Antibody substitutions against a Clostridioides phage-type transcriptional regulator

The target, a phage-type transcriptional regulator from Clostridioides, or one domain of it: MFKNNLKYYRKCKGMTQIQLARKAGITNDYISQIERGIKNPGLLMAKKISSILEQNIEEVFFIQS

The starting antibody Fv: VH: QVQLVQSGAEVKKPGASVKVSCKASGYTFTKYFIHWVRQAPGQGLEWMGYIYPGNGFTKYNEKFKGKATMTSDTSASTAYMELSSLRSDDTAVYYCARDLRGSFALLYWGQGTTVTVSS VL: DIVMTQSPSTLSASVGDRVTITCKASQSVGEPLAWYQQKPGKAPKLLISDASTLQSGVPSRFSGSGSGTEFTLTISSLQPDDFATYFCQQYHEPPYTFGQGTKLEIK

Predicted structure:
Amino acid sequence: MFKNNLKYYRKCKGMTQIQLARKAGITNDYISQIERGIKNPGLLMAKKISSILEQNIEEVFFIQS
Amino acid sequence: QVQLVQSGAEVKKPGASVKVSCKASGYTFTKYFIHWVRQAPGQGLEWMGYIYPGNGFTKYNEKFKGKATMTSDTSASTAYMELSSLRSDDTAVYYCARDLRGSFALLYWGQGTTVTVSS
Amino acid sequence: DIVMTQSPSTLSASVGDRVTITCKASQSVGEPLAWYQQKPGKAPKLLISDASTLQSGVPSRFSGSGSGTEFTLTISSLQPDDFATYFCQQYHEPPYTFGQGTKLEIK
Repeated sequence: MFKNNLKYYRKCKGMTQIQLARKAGITNDYISQIERGIKNPGLLMAKKISSILEQNIEEVFFIQS
Repeated sequence: QVQLVQSGAEVKKPGASVKVSCKASGYTFTKYFIHWVRQAPGQGLEWMGYIYPGNGFTKYNEKFKGKATMTSDTSASTAYMELSSLRSDDTAVYYCARDLRGSFALLYWGQGTTVTVSS
Repeated sequence: DIVMTQSPSTLSASVGDRVTITCKASQSVGEPLAWYQQKPGKAPKLLISDASTLQSGVPSRFSGSGSGTEFTLTISSLQPDDFATYFCQQYHEPPYTFGQGTKLEIK
């Protein structure tokens, strides 16, 4: 299971999973799987998502202890 | 040294409104959600909703839509919750709480504000 | 709404006992599950986040486990300071519902 803060930062932007998926050019199901920790995005997709959310990639996808 | 300091106790009659304040210090107010949680006398905890002061977005527990209004003033680092059309079953302690960044677990809590509605 | 059901509602125990409190969700919540301690007249205190992550400053005798629908809070050796009411809370989806509480009393 891949821990991340995607759901948190998506909610900071007031975005639905569908809205984020559309902006990122991926499926709503894939966003859902990332948020649930079932899938881990590749670096390029992680950077794209983080840019859309206006957060550093490490805050969204690389949890600090 | 994160602190959430709430306004004092209130006694109200049915039909009135009340506005509870929650002044934050010791952190960047716009970077965390502020949640509101109530606890009726001798009862458990009930999540009412949150506000993100960075952009004013709110999410309410459906139970409290129309009853509660959550706002914030970023220049004063203060969150507010207004309860309208008070009834006796609105009698409770109302808490503000700040979540963990990256999580909605509630790490820092205000001291609580007792609102008593007596007919 | 996801209903969180705690058991037992009241637990009588002695200093030194190992105690376990259970929280059951009406549907899967994954790991977004917190445990709080509350003493009379005080705000709740966060003990555990994400089912098993012990918060800074919380004694190591507290531990959490579980995922999905069933979660436990364990106190390995009960101390006098631990007599309080304990709540679980899911934050998987709004509303972020709490369990009804478990009052831990001295036997």

Antibody residues carry the prefix H: (heavy) or L: (light) and are numbered sequentially along each chain; unprefixed residues belong to the target. The site centered on the helical stretch from Lys7 to Lys13. Initially, H:Phe33 and H:Phe104 packed against Tyr8 and Lys11, H:Asp99 hydrogen-bonded to Tyr8, and H:Phe33, H:Tyr52 and H:Asn55 gathered around Cys12. H:Arg101 reached Tyr9, while the light chain met Lys3 and Lys7.

All structures and binding outcomes here were predicted by computer, and none came from an experiment. Each step was compared with the template, the best design up to that point.

The first substitution, L:Y96R in CDR-L3, decreased predicted affinity. The tyrosine had only grazed Lys11, and the arginine variant could not be placed reliably on the target. A positive charge beside that lysine may have been unfavorable.

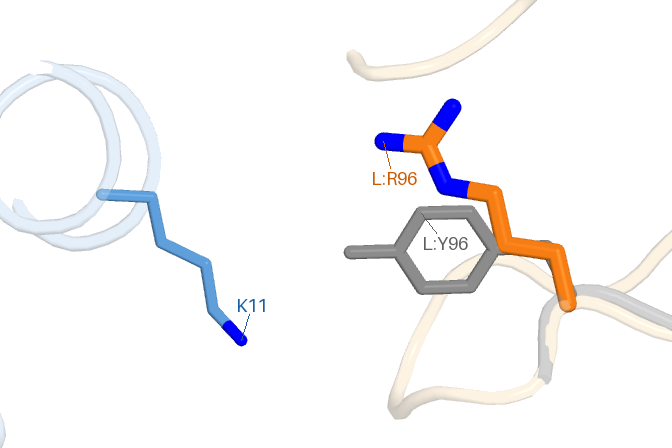
L:Y96R near Lys11, overlaid on the template's pose, with the old side chain gray, the new one orange and target residues blue. In every panel, a dashed line is a polar contact in that particular model; only those that persist from model to model count as bonds in the text.

With H:R101Y in CDR-H3, predicted affinity decreased sharply. The arginine had rested against Tyr9, hydrogen-bonded to Tyr9 and Gln55, and formed a salt bridge with Glu59. The variant's binding mode was uncertain, but tyrosine lacks both the charge and the flexible reach of arginine.

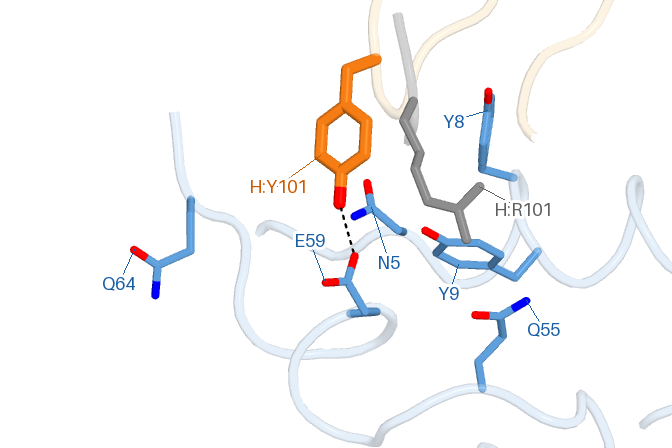
H:R101Y with Tyr9, Gln55 and Glu59.

H:F57D in CDR-H2 left predicted affinity about the same, and the template was retained. The ring had lain against Lys13 and Gly14, which aspartate only brushed, suggesting that this packing at the end of the helix contributed little.

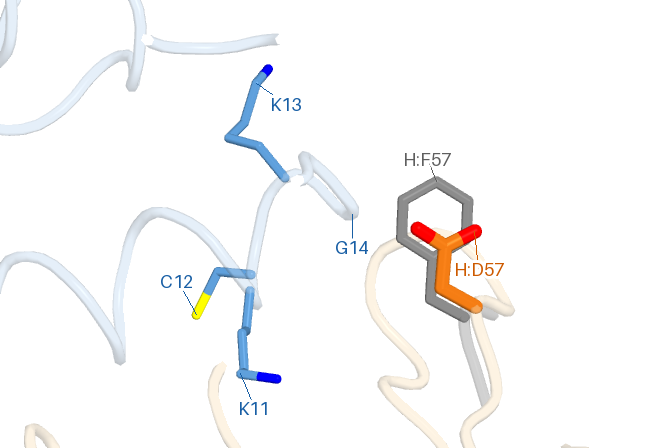
H:F57D beside Lys13 and Gly14.

A large decrease in predicted affinity followed H:F104I in CDR-H3. Phenylalanine had packed against Tyr8 and Lys11, whereas isoleucine gave no dependable model of the complex. Both are hydrophobic, so the ring's size and flat shape probably mattered.

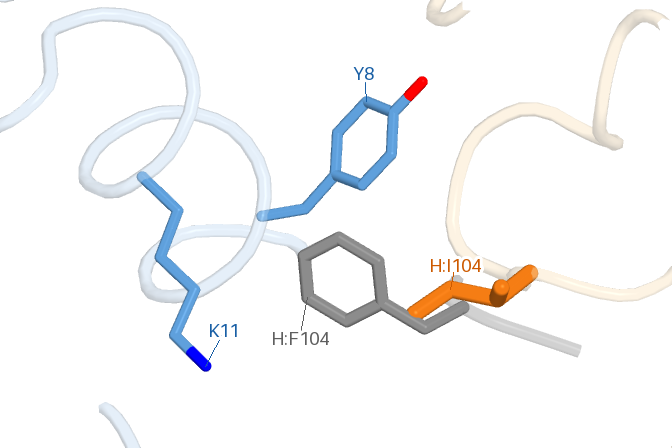
H:F104I with Tyr8 and Lys11.

L:E31Y in CDR-L1 increased predicted affinity, and this variant became the template. Glutamate's salt bridge with Lys3 gave way to packing against Met1 and Lys3 and a hydrogen bond to the Asn4 backbone. Tyrosine, with its ring and hydroxyl, can supply both kinds of contact, which apparently outweighed the charge pair in this setting.

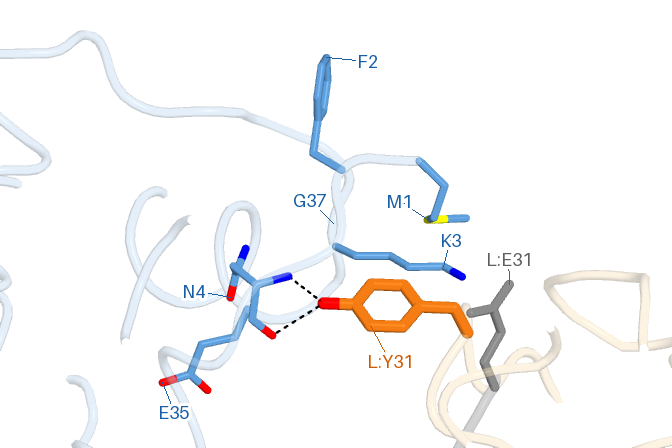
L:E31Y with Met1, Lys3 and Asn4.

In the next step, H:Y52W in CDR-H2 greatly decreased predicted affinity. Tyrosine had sat against Cys12, and the tryptophan variant had no trustworthy placement. The larger double ring may not have fitted there.

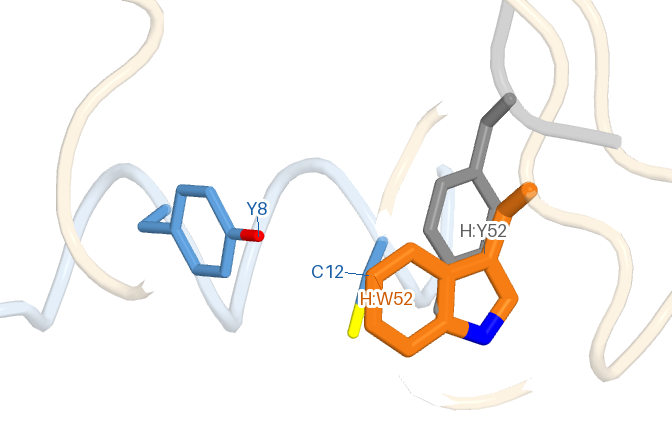
H:Y52W near Tyr8 and Cys12.

At the same position, H:Y52I also caused a steep decrease in predicted affinity. Again, a design with packing at Cys12 gave way to an uncertain complex. Since both a larger aromatic and a smaller branched residue fared badly, the position seemed to need something close to tyrosine's shape.

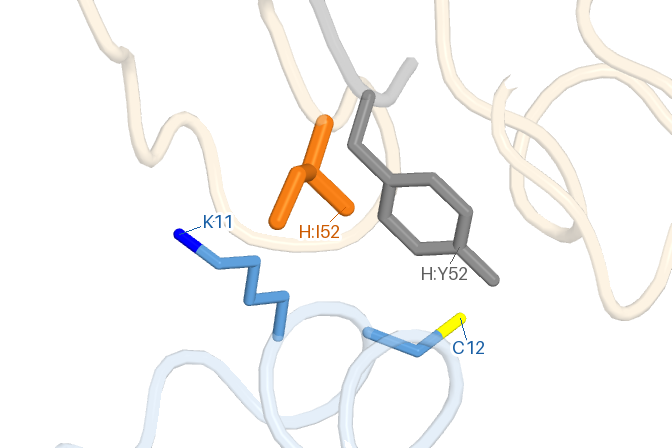
H:Y52I near Lys11 and Cys12.

Predicted affinity decreased with L:Y31S, so tyrosine stayed. Serine made only glancing contact with Lys3 and lost both the Met1 packing and the Asn4 hydrogen bond. It offered neither tyrosine's surface nor glutamate's charge, a likely reason for the result.

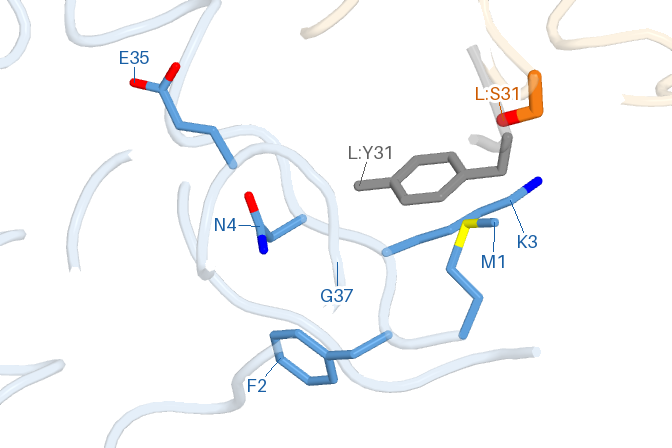
L:Y31S with Met1, Lys3 and Asn4.

H:G102P in CDR-H3 brought an increase in predicted affinity and was carried forward. Glycine had scarcely reached Asn5, Tyr8 and Tyr9, whereas proline nestled against them, although L:Tyr31 lost its packing with Lys3. Proline also restricts the backbone and may have steadied the loop.

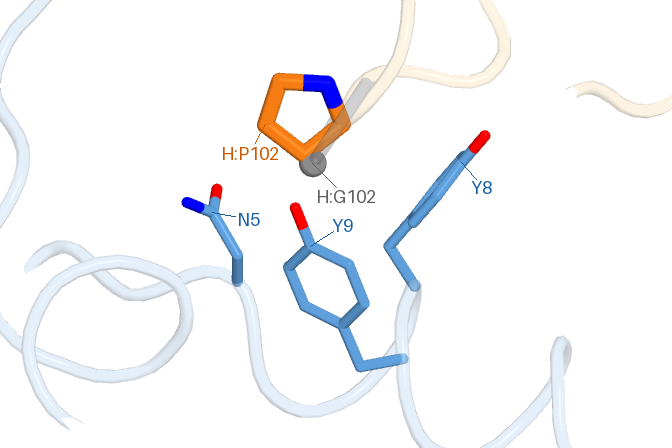
H:G102P with Asn5, Tyr8 and Tyr9.

With L:P94E in CDR-L3, predicted affinity increased again, giving a new template. Proline had only skimmed Lys11; glutamate lay along it and formed a salt bridge, and L:Tyr31 regained its packing with Lys3. Glutamate plausibly suited this lysine because it could meet both the hydrocarbon stem and the charged tip.

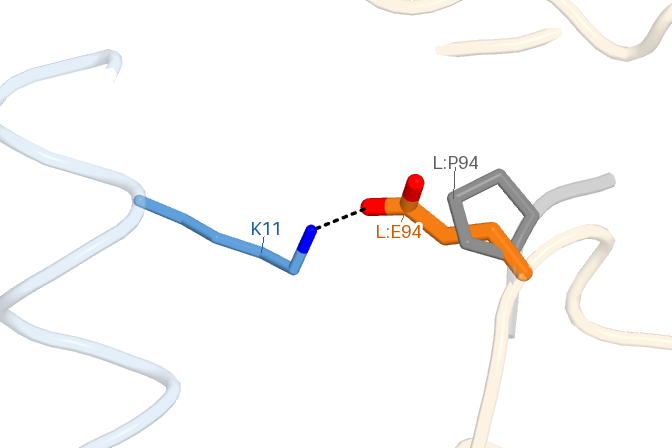
L:P94E beside Lys11.

H:R101D decreased predicted affinity substantially. In this template, the arginine's contacts amounted to packing against Tyr8. Aspartate kept that and added a hydrogen bond to Tyr9, so the contacts did not explain the loss. Charge reversal was a possible cause, given the arginine's earlier pairing with Glu59.

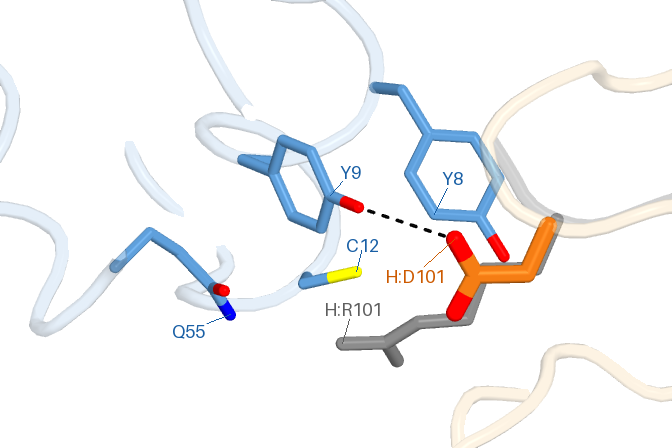
H:R101D with Tyr8, Tyr9 and Gln55.

The substitution H:P102L produced a large decrease in predicted affinity. Leucine still packed against Asn5, Tyr8 and Tyr9, but H:Arg101 exchanged its Tyr8 packing for a hydrogen bond to Tyr9, and L:Tyr31 no longer rested on Lys3. The bulkier, more flexible residue may have shifted how the antibody sat.

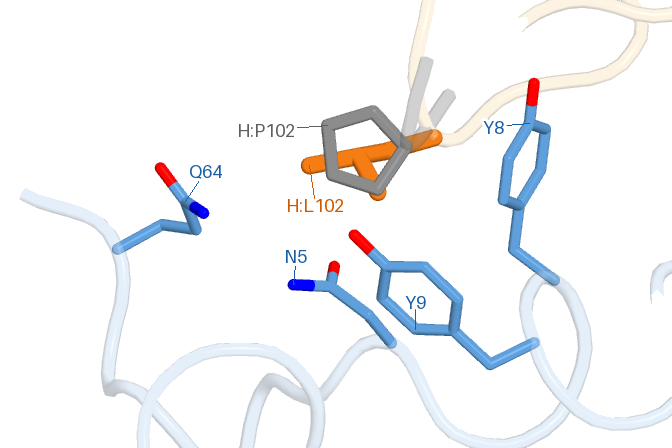
H:P102L with Asn5, Tyr8 and Tyr9.

After L:Y31E, which restored the starting residue, predicted affinity was essentially unchanged, and the template kept tyrosine. The Lys3 salt bridge returned in place of packing against Met1 and Lys3. Tyrosine's earlier advantage thus seemed to depend on context, perhaps because its hydrogen bond to Asn4 was absent from this template.

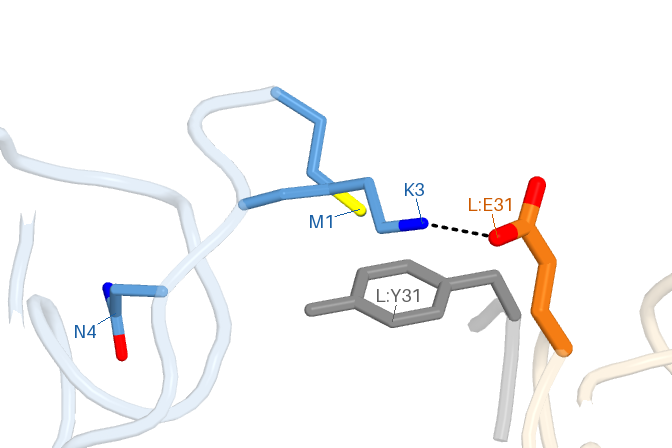
L:Y31E with Met1, Lys3 and Asn4.

Predicted affinity decreased steeply with H:P102F. Like proline, phenylalanine lay against Asn5, Tyr8 and Tyr9, while L:Tyr31 lost its packing with Lys3. That change alone hardly accounted for so large an effect; excess bulk or lost backbone restraint may have contributed.

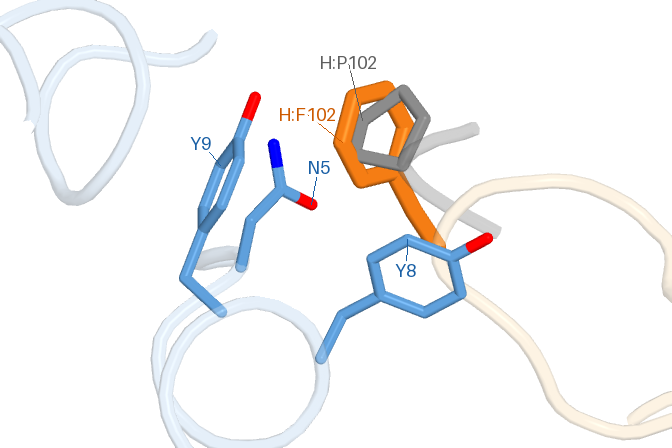
H:P102F with Asn5, Tyr8 and Tyr9.

The reversion H:P102G decreased predicted affinity, so proline remained. Glycine made only faint contact with Asn5, Tyr8 and Tyr9, and H:Arg101 lost its packing against Tyr8. The penalty was milder than with leucine or phenylalanine, suggesting that underfilling this space cost less than overfilling it.

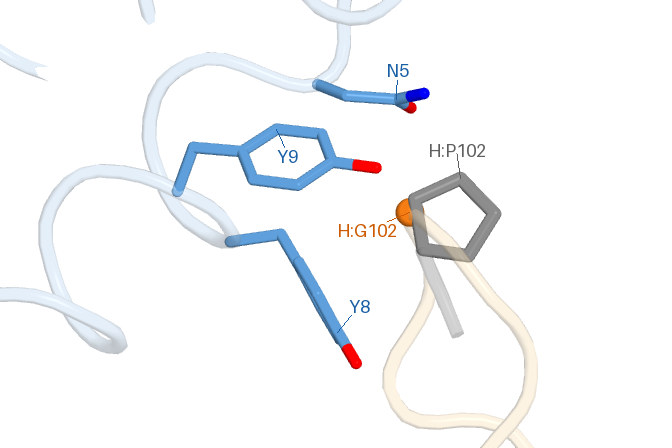
H:P102G with Asn5, Tyr8 and Tyr9.

H:F104R led to a sharp decrease in predicted affinity, and the complex could not be modelled with confidence. The substitution removed the ring that had covered Tyr8 and Lys11 and probably put a positive charge near the lysine.

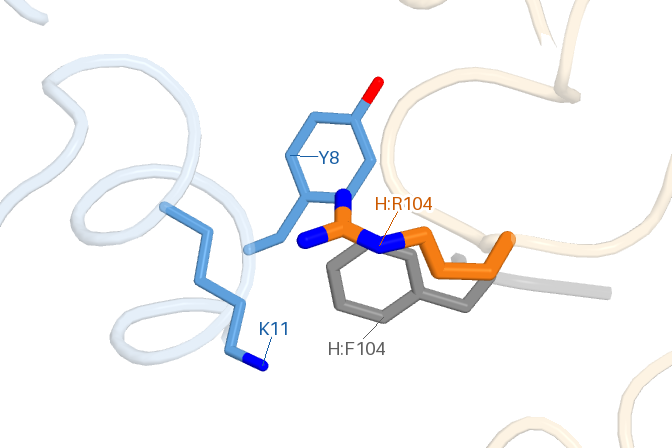
H:F104R with Tyr8 and Lys11.

The best design overall was L:E31Y + H:G102P + L:P94E. It showed a large increase in predicted affinity over the start, and its interface was modelled with confidence.

Its sequence: VH: QVQLVQSGAEVKKPGASVKVSCKASGYTFTKYFIHWVRQAPGQGLEWMGYIYPGNGFTKYNEKFKGKATMTSDTSASTAYMELSSLRSDDTAVYYCARDLRPSFALLYWGQGTTVTVSS VL: DIVMTQSPSTLSASVGDRVTITCKASQSVGYPLAWYQQKPGKAPKLLISDASTLQSGVPSRFSGSGSGTEFTLTISSLQPDDFATYFCQQYHEEPYTFGQGTKLEIK

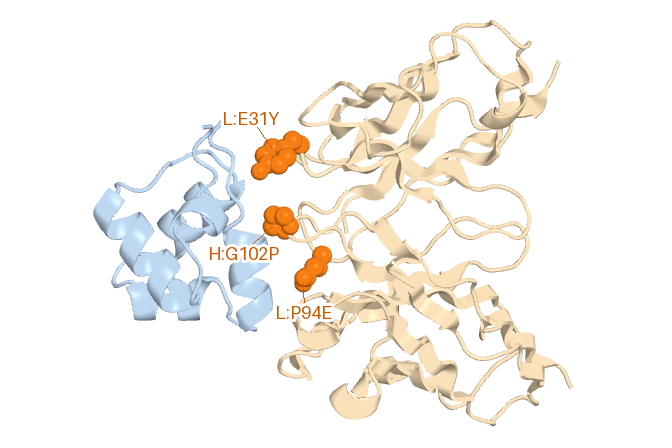
The final complex, with the target pale blue, the antibody pale orange and side chains that differ from the start as orange spheres.

Taken together, the predictions favored closely fitting aromatic rings over Tyr8, Lys11 and Cys12, particularly H:Phe104 and H:Tyr52. H:Phe33 shared that surface, supported by hydrogen bonds from H:Asp99 to Tyr8, from H:Asn55 to the Cys12 backbone, and from the L:His92 backbone to Lys7, although these positions were never varied. The predictions also favored a compact, rigid H:Pro102 against Asn5, Tyr8 and Tyr9, a long, positive H:Arg101 beside it, and an acidic L:Glu94 facing Lys11.

The edges were more permissive. H:Phe57 could give way to aspartate, and L:Tyr31 to glutamate once H:Pro102 and L:Glu94 were present, though serine had fared worse than tyrosine there. The predictions argued against putting arginine near Lys11, exchanging the central rings for branched or larger side chains, replacing H:Arg101 with tyrosine or aspartate, and trading H:Pro102 for glycine or, especially, a bulky residue.